Interviewer: The target is an ArsR-family transcriptional regulator from Exiguobacterium: MEERLASLFQALADPNRLRMIELLRKQEWTVVMMANQLGISQPQASKHLRILYDAGLVTVTIDANRRRYALKSQALEPLDAWRTYMARETERLDRLETFLAESQREENGS

The starting binder is a nanobody: QVQLQESGGGLVQAGGSLRLSCAASGRISRIDENGWYRQAPGKERELVATIDMDGHAFYADSVRGRFTIARDNAKNTVYLQMNSLNPEDTAVYYCNAEIQAEGSKDFYEYWGQGTQVTVSS

Modelled complex:
């Protein structure tokens, strides 16, 4: 789980790849289309898309001998799960802090 | 005019090995991403392995550890070494490349015609 999540964060740690994910939410993209939209070279776009593919964030389909990239279904689920887990840990710590504060008042009153 | 030609396909027993080659010909300035895709009967063409001009390789999960992609930039040729083959690897294998022709500033996507690999049990 930690290795999977770290791989996802590493794949997303680039402004172009973050922008690509935003664009891929809306439609499928070829390398040429992506390069033009982002104002980067085709080799740069191809390299970024390959990194996203290797990380399991995008799929590629071949239609009429053209490679088209799309956001993979459920691609960001591990990140959402991690965010939810972190929020629950914060709630547990808040309840502990409340309990300790109440316990300290009771001890002082005794 | 730029063309890709696959070779090295054939019939092989399960557990065996094959080496595919794909030679790019024509007036070529640079080749960026090079790769192998495959299409089994009744299925969509799927990615098998890719390698970029810096030598970074990627493999589909189904072939990782069994297949190795390599490129020879001096010969404009990409290879796929396929080991521990099983019947599920039976497919037509297609070479793909992003190629910048001489005189062009852009890269275009090229495909070969495919080579049959058949793995018998």
């Amino acid at each position: 789980m930690e290795e999977r999540l770290a791989s996802l964060f590493q794949a997303l740690a680039d402004p172009n790849r973050l922008r690509m994910i935003e664009l891929l939410r809306k439609q499928e993209w070829t390398v040429v289309m992506m390069a033009n939209q982002l104002g980067i070279s085709q080799p740069q776009a191809s390299k970024h898309l390959r990194i996203l593919y290797d990380a399991g964030l995008v799929t590629v389909t071949i239609d009429a001998n053209r490679r088209r990239y799309a956001l993979k279904s459920q691609a960001l689920e591990p990140l959402d799960a991690w965010r939810t887990y972190m929020a629950r840990e914060t709630e547990r710590l808040d309840r502990l802090e409340t309990f300790l504060a109440e316990s300290q008042r009771e001890e002082n009153g005794s | 005019q730029v063309q890709l030609q696959e070779s090295g396909g054939g019939l092989v027993q399960a557990g065996g090995s094959l080496r595919l080659s794909c030679a790019a010909s024509g007036r070529i300035s640079r080749i960026d991403e090079n790769g192998w895709y495959r299409q089994a009967p009744g299925k969509e063409r799927e990615l098998v392995a890719t390698i970029d001009m810096d030598g970074h390789a990627f493999y589909a999960d189904s072939v990782r550890g069994r297949f190795t992609i390599a490129r020879d930039n001096a010969k404009n040729t990409v290879y796929l070494q396929m080991n521990s083959l099983n019947p599920e690897d039976t497919a037509v294998y297609y070479c793909n490349a992003e190629i910048q022709a001489e005189g062009s500033k852009d890269f275009y996507e090229y495909w070969g015609q495919g080579t049959q690999v058949t793995v018998s049990s």

Where do they meet?

Designer: The site spans the target's helical residues Gln42, Pro43, Ser46, Arg50, Tyr53 and Asp54, strand residues Val60, Ile62 and Arg67, and Asn65 in a loop. The nanobody uses its three CDR loops and its framework. Numbering is sequential along each chain, with no antibody scheme. All structures and outcomes here are computed, and none has been checked by experiment.

Interviewer: Call the best design so far the template. What's your estimate for swapping the binder's asparagine 96 to aspartate?

Designer: It weakens binding, by this estimate. Asn96, at the base of CDR3, only grazes the target's Arg67, and the variant has no reliable docking. An acid might seem welcome there, but Glu33, Glu98 and Glu109 already engage that arginine, so another could crowd like charges.

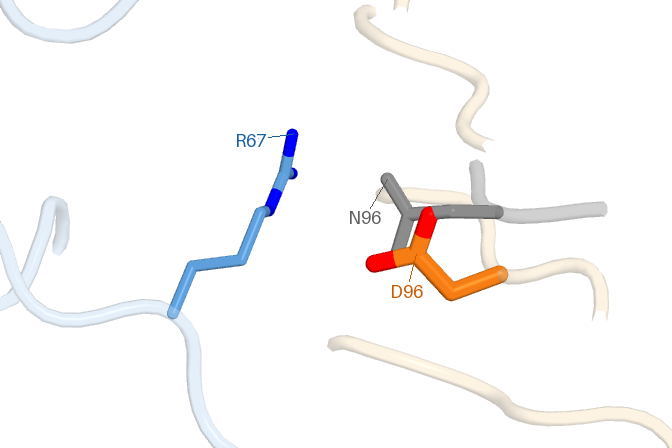
Asparagine 96 to aspartate near Arg67, with the old side chain gray, the new one orange and target residues blue. Each close-up shows one of several predicted models, with close polar atoms joined by dashes; the discussion ignores those that don't recur across predictions.

Interviewer: Does phenylalanine 107 to glutamate make it a weaker binder?

Designer: Yes, weaker, in the prediction. This CDR3 ring rests against the target's Gln42 and Pro43, while its backbone hydrogen-bonds to Gln42. With glutamate, the binder cannot be placed with confidence. A charged group is probably a poor cover for proline's nonpolar ring.

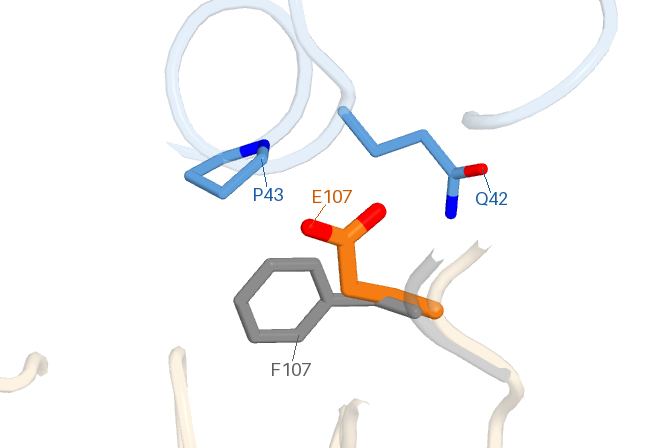
Phenylalanine 107 to glutamate, laid onto the template's pose, with Gln42 and Pro43.

Interviewer: I'm considering ordering glutamate 109 to aspartate. Better or worse?

Designer: Better; predicted binding improves. This CDR3 acid keeps its salt bridge and packing with the target's Arg67 and adds a hydrogen bond to that residue's backbone. The shorter side chain seems to position the charge well, although framework Tyr37 loses its hold on Arg67, and Arg45 on the target's Ile62. This becomes the template.

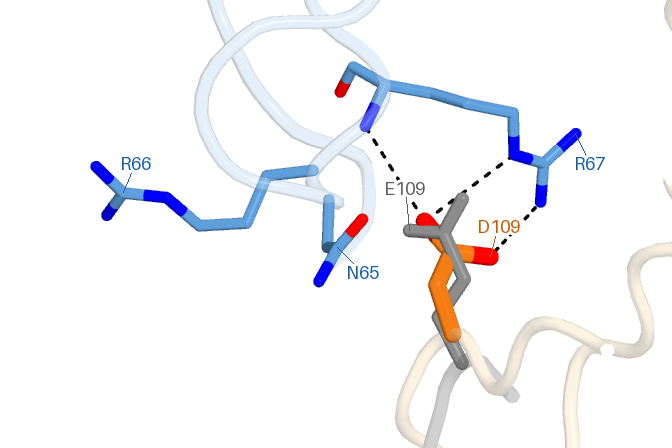
Glutamate 109 to aspartate, with Asn65, Arg66 and Arg67.

Interviewer: Would aspartate 32 to tryptophan strengthen, weaken or preserve binding?

Designer: Weaken it greatly, by this estimate. Asp32, in CDR1, lies against the target's Pro43. The variant yields no trustworthy complex, so I can only infer that the large indole doesn't fit beside that helix.

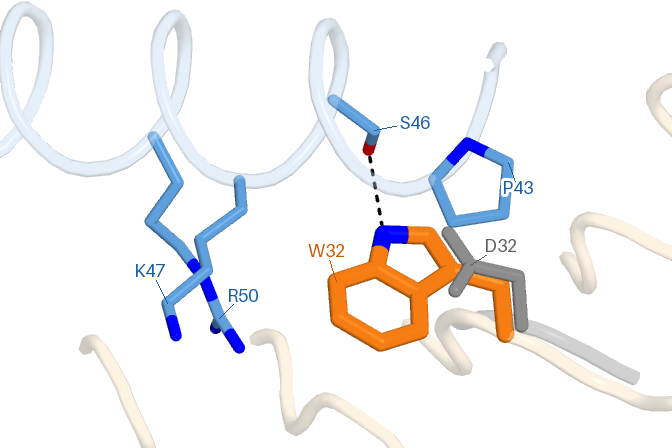
Aspartate 32 to tryptophan, with Pro43, Ser46, Lys47 and Arg50.

Interviewer: Is it a weaker binder with aspartate 52 to glutamine?

Designer: No, predicted binding is about unchanged. In CDR2, Asp52 forms a salt bridge with the target's Arg50, whereas glutamine merely brushes Ser46, Lys47 and Arg50. The binder's Thr50, Tyr37 and Arg45 gain packing, which may compensate. The template keeps aspartate.

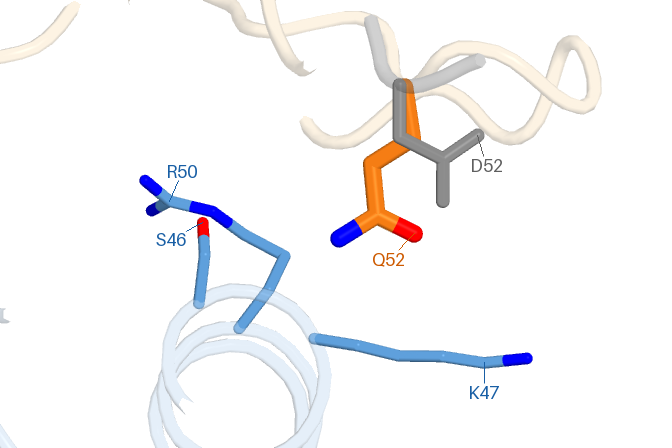
Aspartate 52 to glutamine, with Ser46, Lys47 and Arg50.

Interviewer: Would glutamate 33 to aspartate bind better or worse?

Designer: Neither; it's predicted to be about the same. In the template, this CDR1 glutamate bridges the target's Arg50 and Arg67. The shorter aspartate keeps only Arg67, while the binder's Tyr37 and Met53 pick up contacts. Reaching Arg50 looks optional, but glutamate stays.

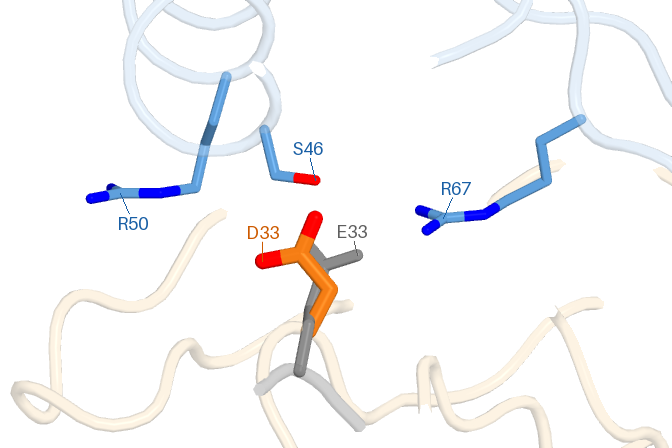
Glutamate 33 to aspartate, with Ser46, Arg50 and Arg67.

Interviewer: What's your best estimate for aspartate 109 to tryptophan?

Designer: Binding weakens sharply, by this estimate. The CDR3 aspartate holds the target's Arg67 by both side chain and backbone, and with tryptophan no convincing arrangement emerges. Lost charge and added bulk could each be responsible.

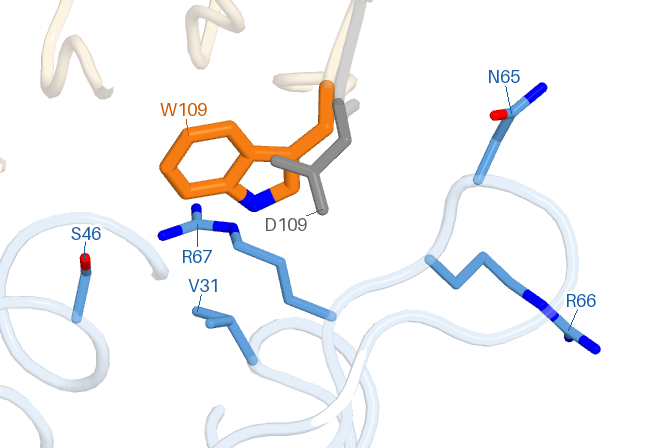
Aspartate 109 to tryptophan, laid onto the template's pose, with Val31, Ser46, Asn65, Arg66 and Arg67.

Interviewer: Does phenylalanine 58 to isoleucine weaken the binder?

Designer: No, it's predicted to be far stronger. In the template, this CDR2 ring contacts the target's Arg50 and Asp54. Isoleucine keeps both and also meets Tyr53. Meanwhile, the binder's Tyr37 regains its hydrogen bond and packing with Arg67, and Arg45 returns to Ile62. A compact, branched side chain may seat against the helix better than a flat ring, letting the framework settle too. The swap joins the template.

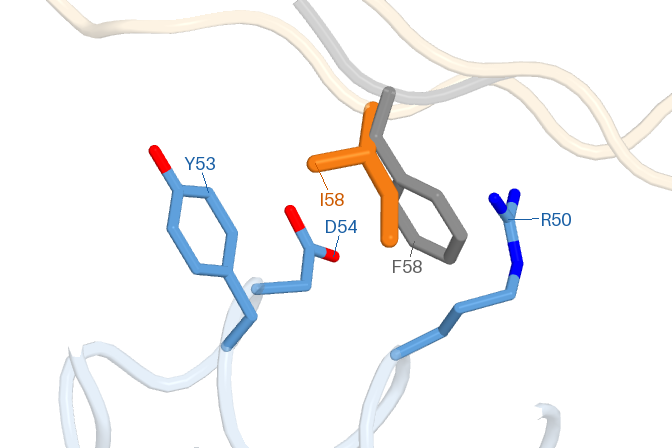
Phenylalanine 58 to isoleucine, with Arg50, Tyr53 and Asp54.

Interviewer: Suppose I order isoleucine 51 to leucine. Better or worse?

Designer: Neither; modelled binding is about the same. Both versions of this CDR2 residue only skim the target's Arg50, so reshaping it probably changes little at the interface. Isoleucine remains.

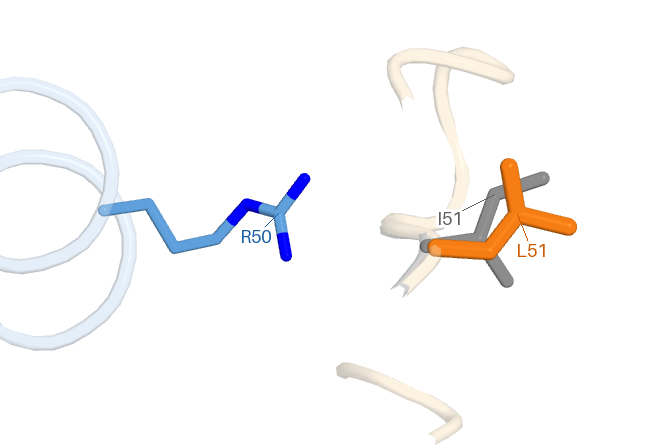
Isoleucine 51 to leucine, with Arg50.

Interviewer: How do you estimate asparagine 96 to tyrosine affects binding?

Designer: It weakens it, by this estimate. From the base of CDR3, tyrosine reaches the target's Arg67, hydrogen-bonding and pressing against it where asparagine hardly made contact. But the binder's Tyr37 loses its hydrogen bond to that arginine, and Trp111 its packing there. The new ring seems to displace useful partners.

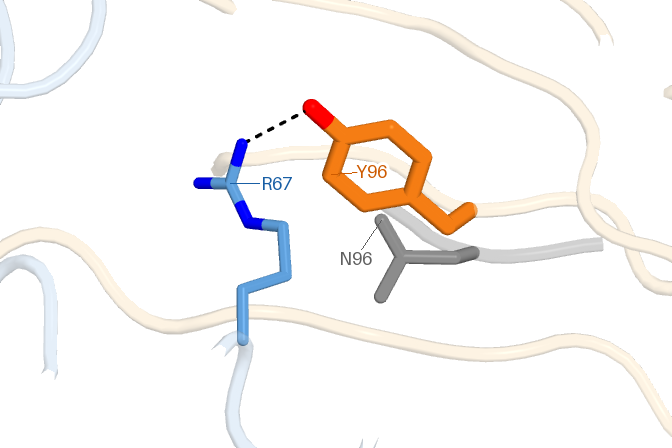
Asparagine 96 to tyrosine, with Arg67.

Interviewer: Does glutamate 98 to lysine give a weaker binder?

Designer: Yes, much weaker in the prediction. Glu98, in CDR3, hydrogen-bonds to the target's Ser46 and forms a salt bridge with Arg67. Lysine loses both and puts a positive charge beside the arginine, likely turning attraction into repulsion. New hydrogen bonds from the binder's Asp32 to Ser46 and Asp106 to Gln42 don't make up for it.

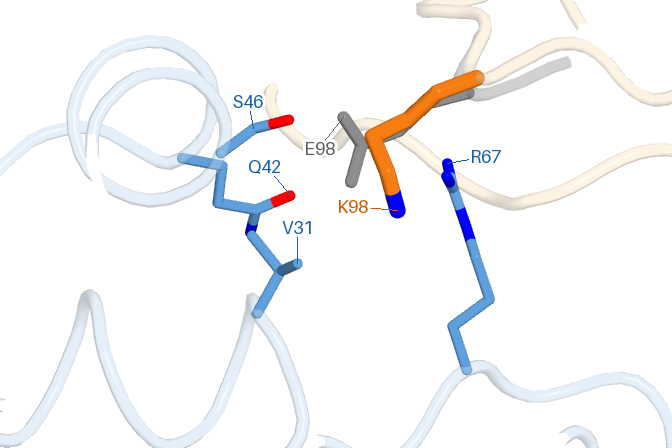
Glutamate 98 to lysine, with Val31, Gln42, Ser46 and Arg67.

Interviewer: Would asparagine 96 to glutamine beat the template or fall behind?

Designer: Neither; predicted binding is about level. The longer amide makes fuller contact with the target's Arg67, but the binder's Tyr37 loses its hydrogen bond there, perhaps an even trade. This position seems to tolerate a neutral amide better than an acid or a large ring. Asparagine stays.

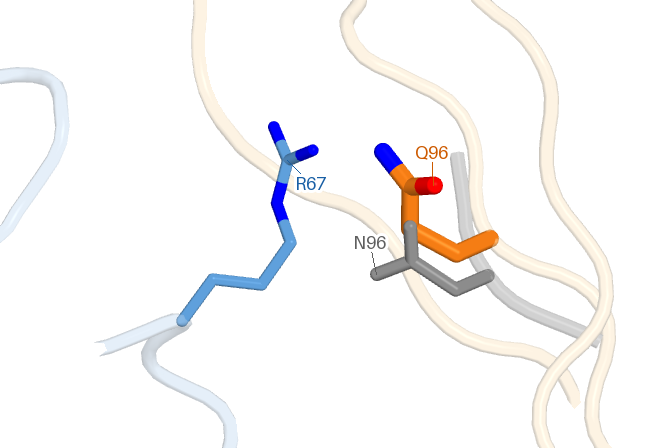
Asparagine 96 to glutamine, with Arg67.

Interviewer: Does aspartate 32 to leucine strengthen, weaken or preserve binding?

Designer: Strengthens it, by this estimate. Both residues lie against the target's Pro43, but leucine offers it a nonpolar surface, presumably without tryptophan's excess bulk. Nearby in CDR1, Arg30 also comes against Pro43, though Tyr37 gives up its hydrogen bond to Arg67. Leucine is carried forward.

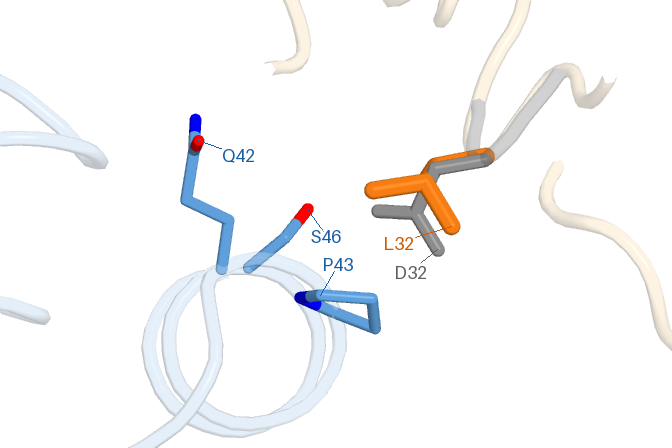
Aspartate 32 to leucine, with Gln42, Pro43 and Ser46.

Interviewer: Is binding weaker with glutamate 33 to alanine?

Designer: Yes, far weaker, as modelled. The salt bridges from CDR1 to the target's Arg50 and Arg67 vanish, and alanine scarcely reaches Arg50. The binder's Glu98 gains packing with Arg67, but Asp109 loses its bond to that residue's backbone and Arg30 leaves Pro43. Since aspartate is tolerated here, the likely requirement is an acid that reaches Arg67.

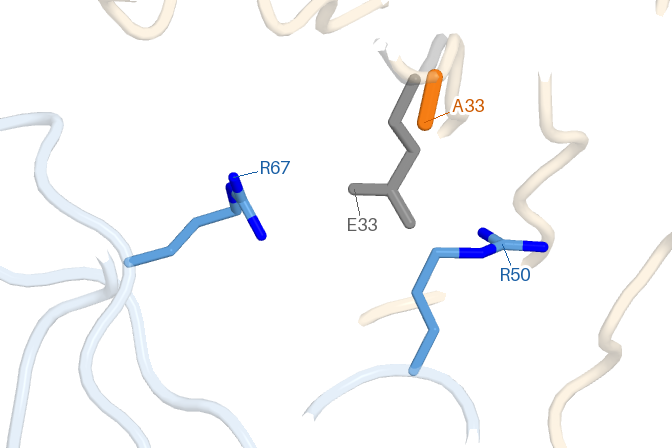
Glutamate 33 to alanine, with Arg50 and Arg67.

Interviewer: If I order isoleucine 58 to valine, is that better or worse?

Designer: Worse; predicted binding drops. Valine, one carbon smaller, keeps this CDR2 position against the target's Tyr53 and Asp54 but loses Arg50, and the binder's Arg30 slips off Pro43. Branching alone seems insufficient without isoleucine's reach.

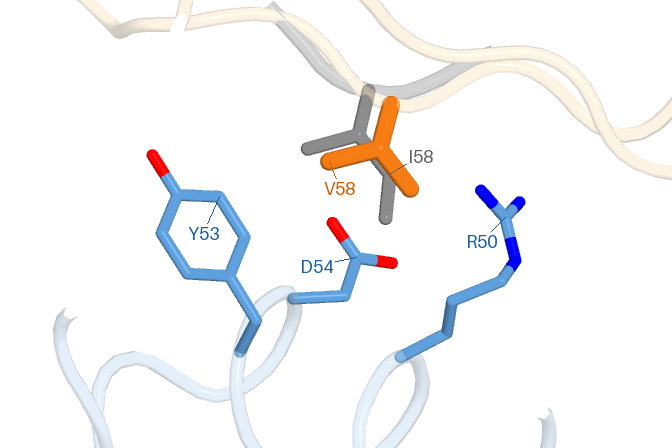
Isoleucine 58 to valine, with Arg50, Tyr53 and Asp54.

Interviewer: And your estimate for arginine 30 to isoleucine?

Designer: It roughly preserves binding, by this estimate. In CDR1, Arg30 leans on the target's Pro43, while isoleucine makes no lasting contact. Asp109 also loses its hydrogen bond to the Arg67 backbone. The contacts don't explain why these losses cost so little. The template keeps arginine.

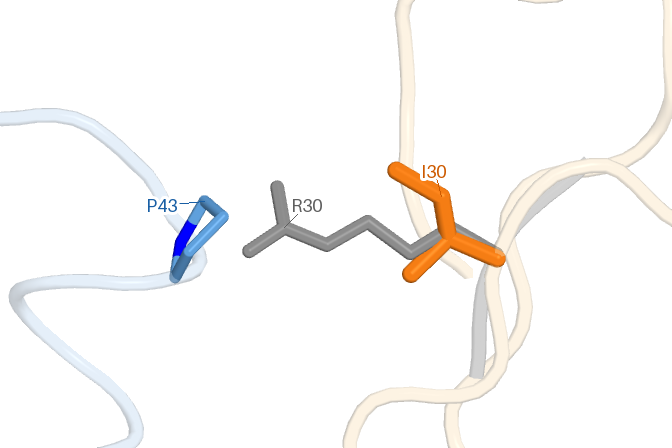
Arginine 30 to isoleucine, with Pro43.

Interviewer: Which design comes out best overall?

Designer: The one combining glutamate 109 to aspartate, phenylalanine 58 to isoleucine and aspartate 32 to leucine. It is predicted to bind far better than the start, with a confidently modelled interface.

Its sequence is: QVQLQESGGGLVQAGGSLRLSCAASGRISRILENGWYRQAPGKERELVATIDMDGHAIYADSVRGRFTIARDNAKNTVYLQMNSLNPEDTAVYYCNAEIQAEGSKDFYDYWGQGTQVTVSS

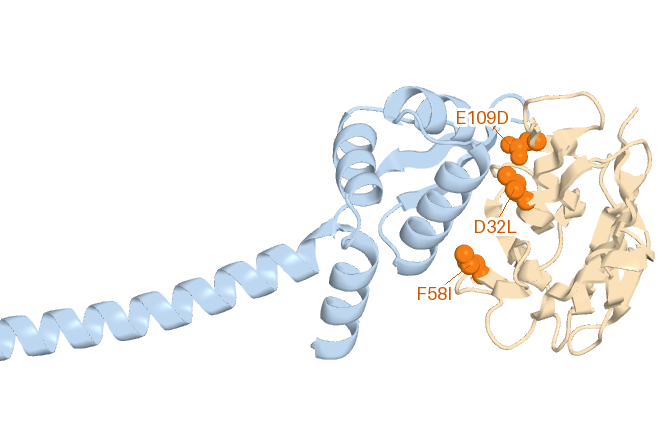
The whole final complex, target pale blue and binder pale orange, with side chains that differ from the start as orange spheres.

Interviewer: So what does this target want from a binder?

Designer: The predictions favor well-placed acids around the target's Arg67: glutamate or aspartate at binder position 33, glutamate at 98 and preferably aspartate at 109. They favor nonpolar cover for Pro43, from Leu32 and Phe107, and isoleucine at 58 to span Arg50, Tyr53 and Asp54.

Framework residues Tyr37, Arg45, Leu47 and Trp111 complete the modelled interface, mainly along the target's strands, though no swap probes them. Binder positions 30, 51 and 52 each tolerate the replacement tried, and 96 is best left a neutral amide.

The predictions argue against stripping or reversing the charges facing Arg67, adding an acid at 96 or 107, shortening Ile58, or putting large rings at 32, 96 or 109.